The chemical problem at this site on an Eikenella transposase was one of mixed character: leucines, valines and a tryptophan lay among lysines and aspartates, so a partner had to cover greasy surface without stranding the charges around it.

The target sequence: MIDSDKELIHNQKLLQTISGVGKTTAAWLLSVLVDIDKFENSKKLISYLGLSPVIKDSGTSVRQAKISKMGDKKVRKALYYPARAACLRSKLWRPWFEQKIKQGKHPKQVYILMMCKIVKYAYAVIKTGQPFDENRHKPA

The starting minibinder, 76 residues in three helices: MDEEEEEEFEEDLEEYSDNTEAGREFEFKQLQIAFKYAVRFFKLYLESGDEDALELFLIYLSLFIRDGRDLAKAAQ

Every structure and binding outcome here came from computation, and none was measured. Each variant was built on the incumbent, the best design up to that point, and compared with it. All changes were to the binder.

## Positions 23 and 44

Gly23→His and Leu44→His replaced residues that only grazed the target, at Asp72 and at Asp5 and Ile9 respectively. The predicted call was enhanced binding, and both were kept. In a shifted pose, His23 rested on the target's Gly71, while His44 met its Ile2 and hydrogen-bonded to its Asp5. Either histidine may have helped by firming up a marginal contact.

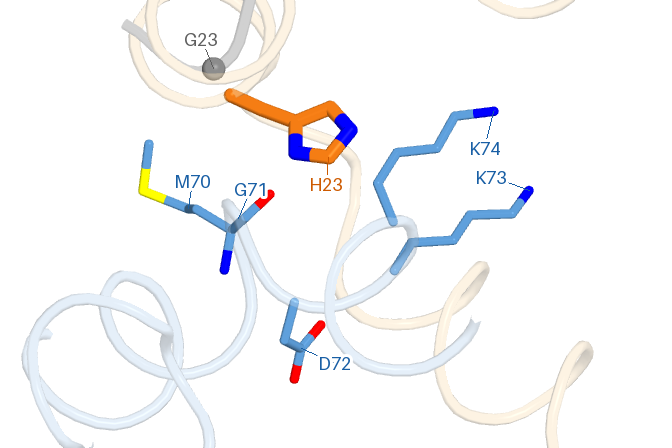
Gly23→His near the target's Met70, Gly71 and Asp72, with the old side chain gray, the new one orange and target residues blue. Only one of the repeated predictions is pictured each time, with dashes for its possible hydrogen bonds; some don't hold up in repeat predictions, and the text doesn't count them.

## Positions 33 and 63

Ile33→Val trimmed a residue lying on the target's Ser31, and Leu63→Phe enlarged one on its Ala27 and Trp28. Under these changes predicted affinity moved upward, making this the incumbent. Val33 kept its contact, and Phe63 additionally reached the target's Thr24. The broader ring plausibly covered that helix better, although His44 lost its hydrogen bond.

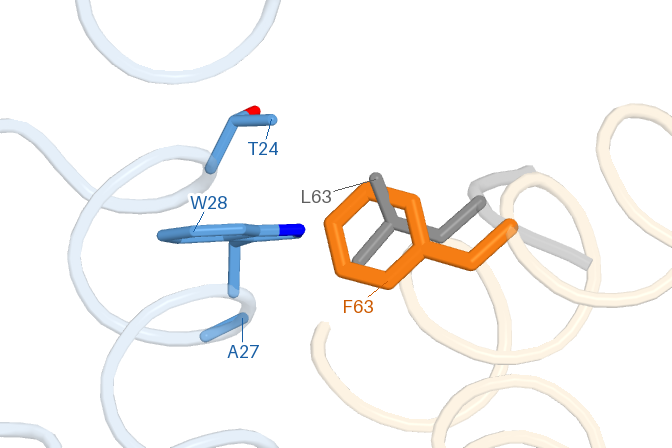
Leu63→Phe beside the target's Thr24, Ala27 and Trp28.

## Positions 18 and 60

Asp18→Met altered a residue brushing the target's Met70; Tyr60→Leu, one that lay against its Ala27 and hydrogen-bonded to that backbone. Modelled binding went down, and the incumbent stayed. Met18 found no stable partner, and Leu60 retained only the packing. Leucine may have filled the space less well than a ring.

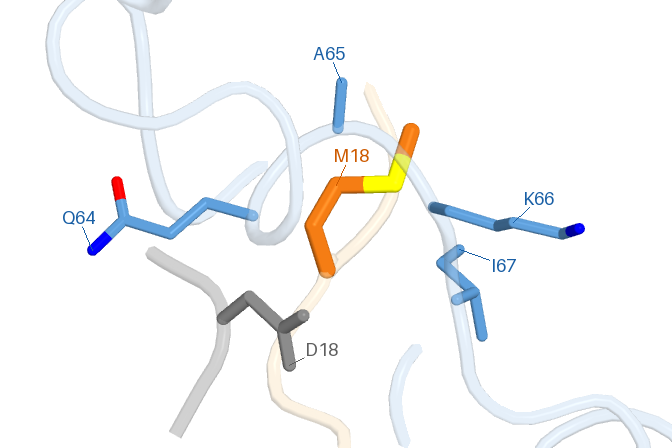
Asp18→Met near the target's Gln64 to Ile67, with the old binder overlaid on the new pose.

## Positions 5 and 63

Glu5→Asp shortened a residue with no lasting contact, and Phe63→Leu restored leucine over the target's Thr24, Ala27 and Trp28. By the model's account, the pair likely diminished binding, so it was dropped. The binder's Asp5 gained a salt bridge to the target's Lys120, but Leu63 no longer reached Thr24, supporting the case for phenylalanine.

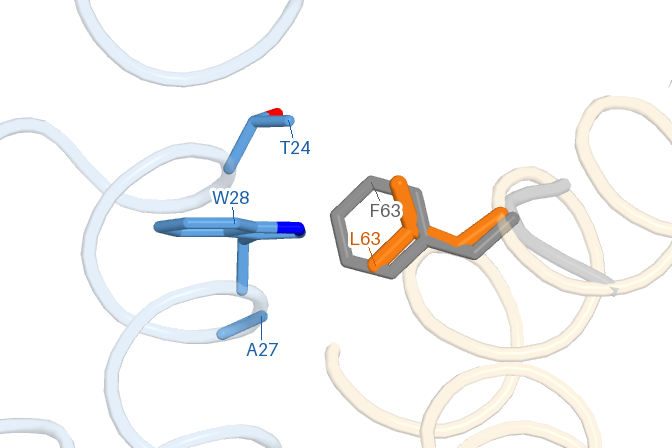
Phe63→Leu against the target's Thr24, Ala27 and Trp28.

## Positions 13 and 34

Leu13→Phe changed a residue skimming the target's Lys69 and Arg76, and Ala34→Ser one without a steady partner. In the prediction they appeared to boost binding, and both were carried forward. Neither gained a contact, so the cause was unclear. The pose did shift, bringing the binder's Thr20 onto the target's Met70 and its Tyr37 onto the target's Ser31.

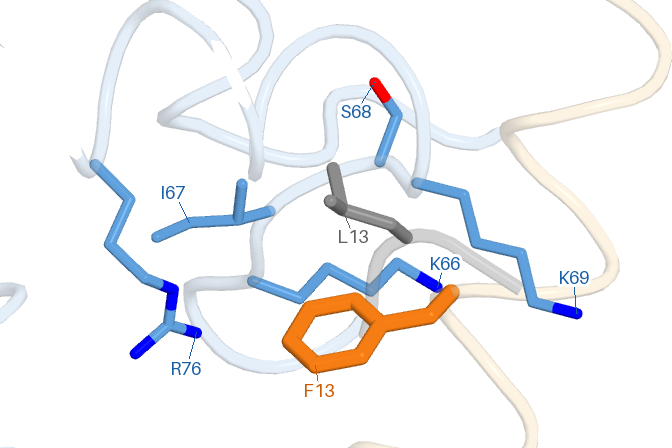
Leu13→Phe near the target's Lys69 and Arg76, with the old binder overlaid on the new pose.

## Positions 10 and 67

Glu10→Asp involved no regular contact, whereas Asp67→Asn neutralized a salt-bridge partner of the target's Lys74. Introducing them left predicted binding about the same, and the incumbent stood. Asp10 remained unengaged and Asn67 hydrogen-bonded to the lysine, perhaps an adequate substitute with the binder's Asp70 supplying charge nearby.

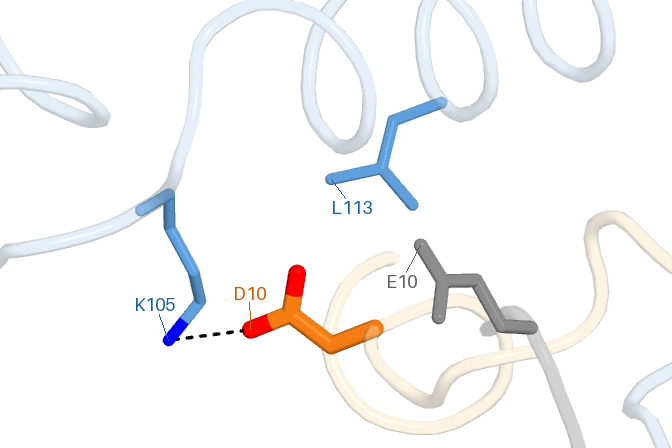
Glu10→Asp near the target's Lys105 and Leu113, with the old binder overlaid on the new pose.

## Positions 15 and 37

Glu15→Lys reversed a charge just touching the target's Ile55, and Tyr37→Phe took the hydroxyl from a ring on its Leu8, Leu30 and Ser31. The computed verdict was no real effect on binding, and neither was adopted. Lys15 made no lasting contact; Phe37 held both leucines and traded Ser31 for the target's Val34. The hydroxyl seemed dispensable.

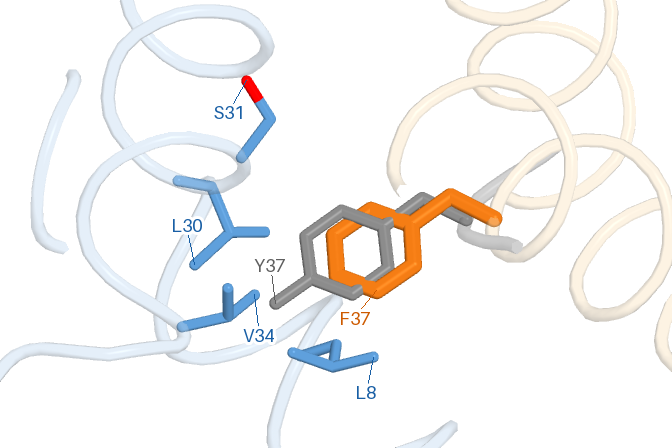
Tyr37→Phe among the target's Leu8, Leu30, Ser31 and Val34.

## Positions 40 and 59

Arg40→Leu replaced a residue that hydrogen-bonded to the target's Ser4, paired with its Asp5 and leaned on its Leu8. Ile59→Ala cut back one covering the target's Lys23 and Thr24. Predicted affinity moved sharply downward, and the variant was discarded. Leu40 kept only Leu8, and Ala59 scarcely reached the target's Ala27. Losing either the polar anchor or the packing could have been responsible.

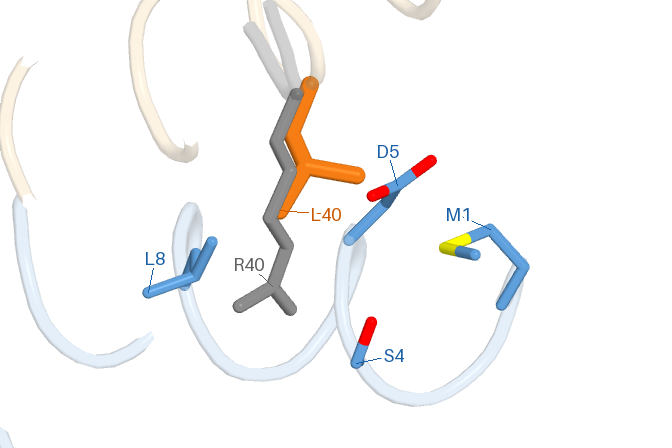
Arg40→Leu beside the target's Ser4, Asp5 and Leu8.

## Positions 5 and 37

Glu5→His changed an unengaged residue, and Tyr37→Ser removed the ring from the target's Leu8, Leu30 and Ser31. Modelled binding fell steeply, leaving the incumbent in place. Neither new residue held a contact. Since phenylalanine had been tolerated, serine was probably too small and polar to cover those leucines.

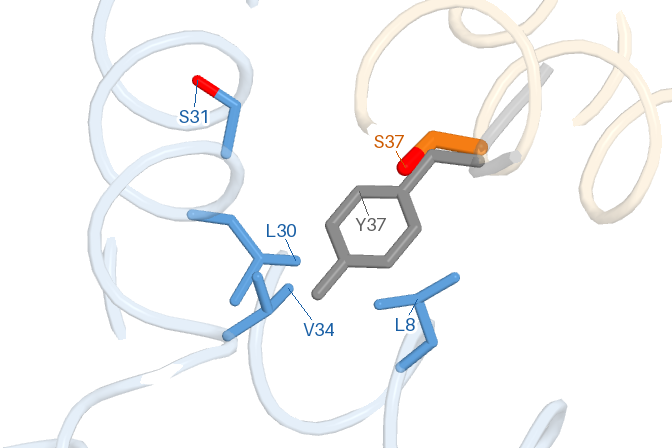
Tyr37→Ser facing the target's Leu8, Leu30, Ser31 and Val34.

## Positions 13 and 70

Phe13→Val shrank a residue grazing the target's Lys69 and Arg76, and Asp70→Ser removed salt bridges to its Lys74 and Lys77. The model indicated that binding likely weakened, and neither was retained. Val13 settled on the target's Ile67 as the pose moved, while Ser70 offered only a hydrogen bond to Lys74. A neutral hydroxyl may have served two lysines poorly.

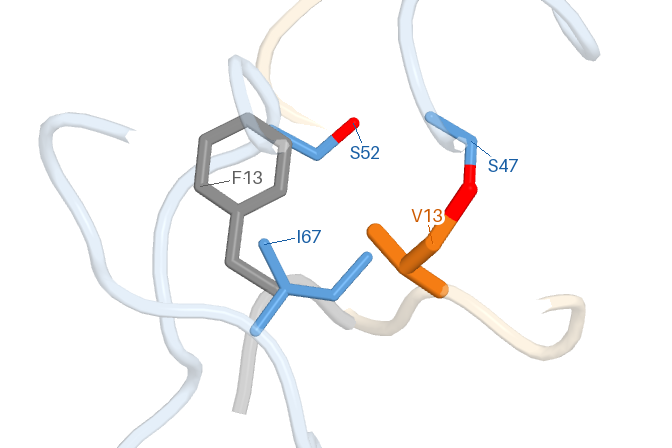
Phe13→Val near the target's Ser47, Ser52 and Ile67, with the old binder overlaid on the new pose.

## Positions 6 and 30

Glu6→Asn altered a residue with no settled partner; Gln30→Tyr, one that hydrogen-bonded to the target's Ser31 and touched its Val32. As computed, this appeared to compromise binding severely, and the incumbent remained. Asn6 stayed free, and Tyr30 kept Val32 but lost the hydrogen bond. The rigid ring probably could not reproduce the amide's fit.

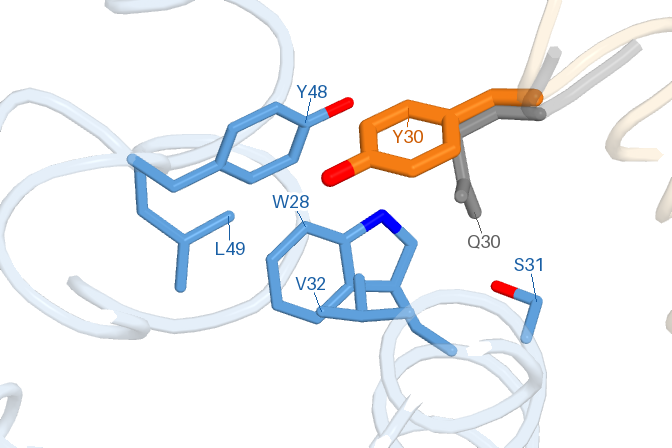
Gln30→Tyr beside the target's Trp28, Ser31 and Val32.

## Positions 6 and 33

Glu6→Asp shortened the same free residue, and Val33→Asn put an amide where valine lay on the target's Ser31. Introducing them lowered predicted binding, so they were set aside. Yet Asp6 paired with the target's Lys100, and Asn33 touched its Val34 and hydrogen-bonded to the Ser31 backbone. These gains did not explain the decline, though stripping water from an amide can be costly.

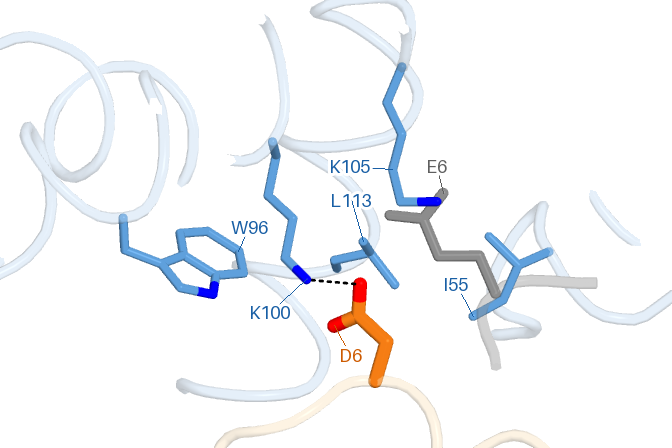
Glu6→Asp near the target's Trp96 and Lys100, with the old binder overlaid on the new pose.

## Positions 12 and 23

Asp12→Trp enlarged a residue brushing the target's Arg63. His23→Phe replaced one that rested on its Met70 and Gly71 and hydrogen-bonded to the Met70 backbone. The prediction was reduced binding, and the incumbent held. Trp12 found no steady partner, while Phe23 lay against the target's Leu49, Gly50, Gly71 and Asp72. That packing perhaps failed to compensate for the lost backbone bond.

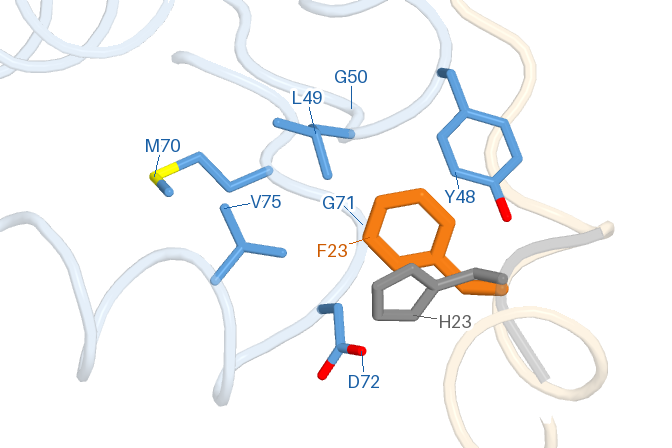
His23→Phe among the target's Leu49, Gly50, Met70, Gly71 and Asp72.

## Positions 47 and 56

Glu47→Tyr removed a negative charge near the target's Asp5, and Leu56→Phe enlarged a residue on its Gln12 and Lys23. Under this pair computed affinity hardly moved, and neither was kept. Tyr47 grazed the target's Ile2, and Phe56 added its Ala27. The contacts did not show why less repulsion and more packing brought no benefit.

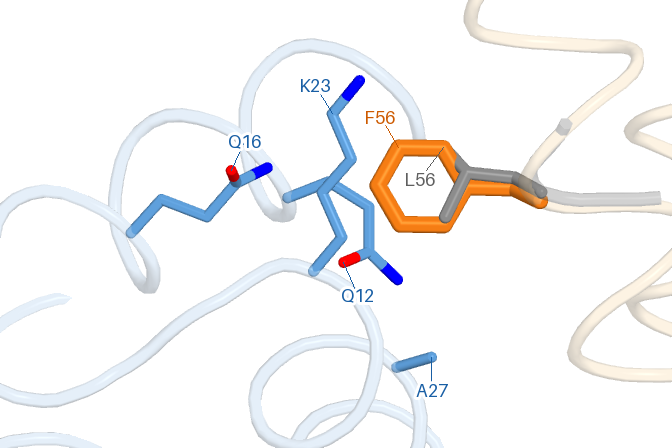
Leu56→Phe beside the target's Gln12, Lys23 and Ala27.

## Positions 12 and 60

Asp12→Glu lengthened the residue skirting the target's Arg63, and Tyr60→Phe deleted the hydroxyl bonded to its Ala27 backbone. Predicted binding stayed put, as did the incumbent. Glu12 just reached the target's Pro53, and Phe60 still lay on Ala27. Set beside the earlier leucine, this suggested that the ring mattered more than the hydrogen bond.

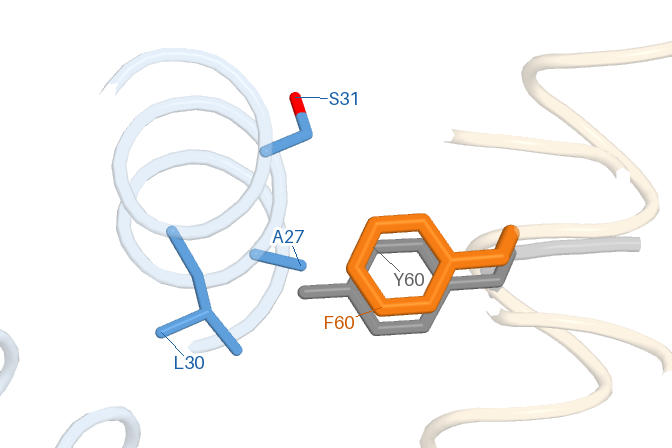
Tyr60→Phe against the target's Ala27, Leu30 and Ser31.

## Positions 12 and 33

Asp12→Tyr and Val33→Trp placed aromatics where the old residues had, respectively, brushed the target's Arg63 and rested on its Ser31. According to the model they likely diminished binding, and both were dropped. Tyr12 met the target's Leu51, Ser52 and Pro53, while Trp33 exchanged Ser31 for its Val34. The bulky indole may have disturbed the binder's neighboring Gln30, which lost contact with the target's Val32.

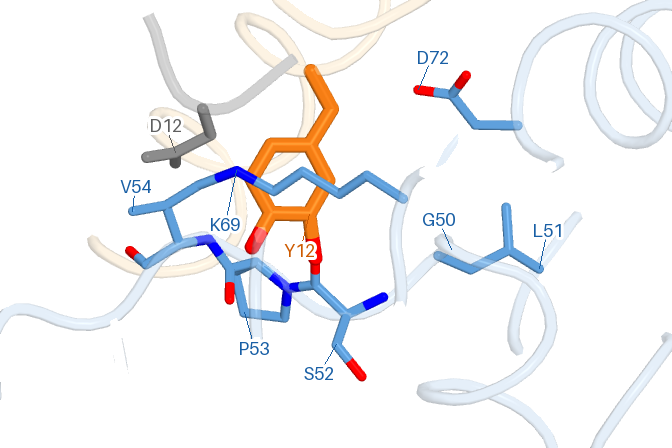
Asp12→Tyr near the target's Leu51, Ser52 and Pro53, with the old binder overlaid on the new pose.

## Positions 5 and 13

Glu5→His revisited an unengaged position, and Phe13→Leu restored leucine at the fringe of the target's Lys69 and Arg76. The computed effect appeared neutral, so the incumbent stayed. His5 only skimmed the target's Pro53, and Leu13 its Arg76. Phe13 therefore looked inessential, and the tolerance of His5 pointed to Ser37 as the cause of that earlier steep fall.

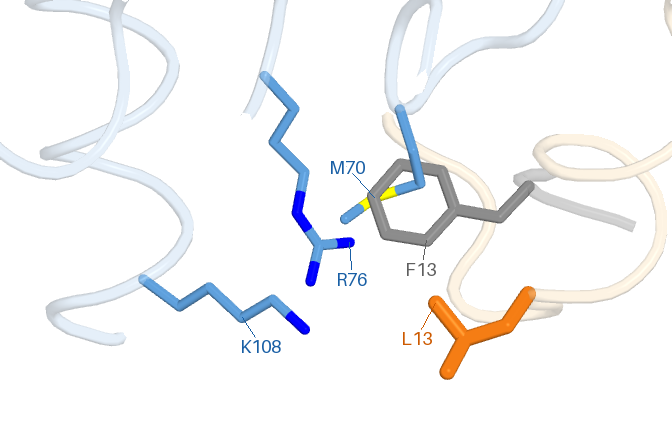
Phe13→Leu near the target's Met70, Arg76 and Lys108, with the old binder overlaid on the new pose.

## Positions 14 and 63

Glu14→Arg reversed a charge grazing the target's Lys69, and Phe63→Ile replaced the ring on its Thr24, Ala27 and Trp28. Introducing them lowered predicted binding greatly, and neither was adopted. Arg14 reached the target's Pro53, but Ile63 lost Ala27, and the binder's Tyr37 slipped off the target's Leu30 and Ser31. As with leucine, an aliphatic side chain seemed to cover this patch incompletely, though Arg14 may have shared the blame.

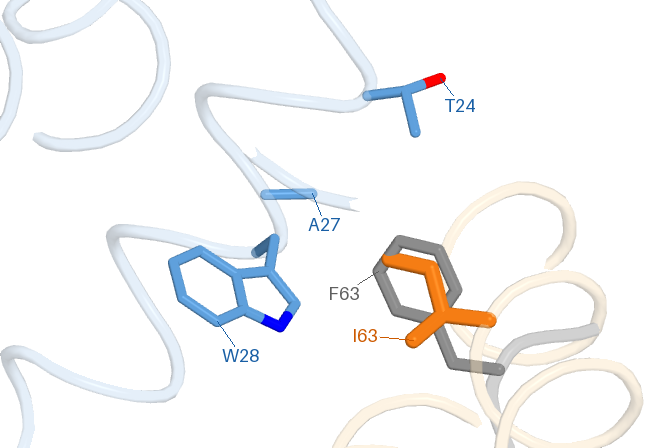
Phe63→Ile beside the target's Thr24, Ala27 and Trp28.

## What the target wanted

The best design came from the fifth variant and carried Leu13→Phe, Gly23→His, Ile33→Val, Ala34→Ser, Leu44→His and Leu63→Phe. Its interface was modelled with confidence, and its predicted binding was far better than at the start.

Its sequence: MDEEEEEEFEEDFEEYSDNTEAHREFEFKQLQVSFKYAVRFFKHYLESGDEDALELFLIYLSFFIRDGRDLAKAAQ

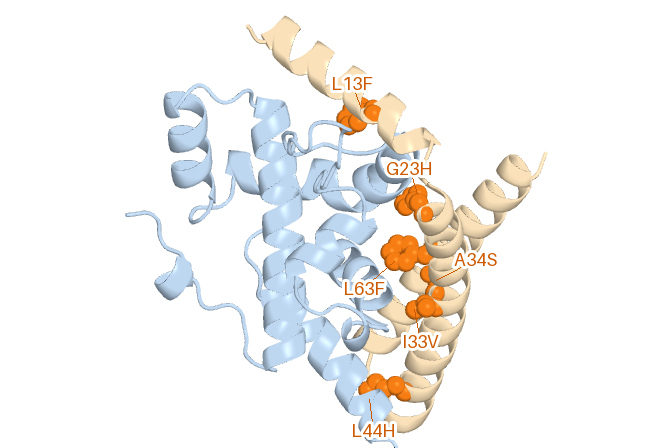
The whole final complex, with the target pale blue, the binder pale orange and side chains that differ from the start as orange spheres.

Although changes always came in pairs, the predictions favored a consistent arrangement on the binder's second and third helices. Aromatic rings suited the center: position 37 over the target's Leu8 and Leu30, position 60 on its Ala27, and Phe63 across its Thr24, Ala27 and Trp28. Tyrosine and phenylalanine both served at 37 and 60. A modest hydrophobic side chain suited 33, and Ile59 seemed worth keeping.

Around that center, the predictions favored matched polar groups: His23 at the target's Met70 backbone, Gln30 at its Ser31, Arg40 at its Ser4 and Asp5, and Asp70 between its Lys74 and Lys77. They argued against giving up those partners, replacing the central rings with smaller side chains, or putting an amide or indole at 33. New contacts from the binder's first helix never sufficed to improve predicted binding.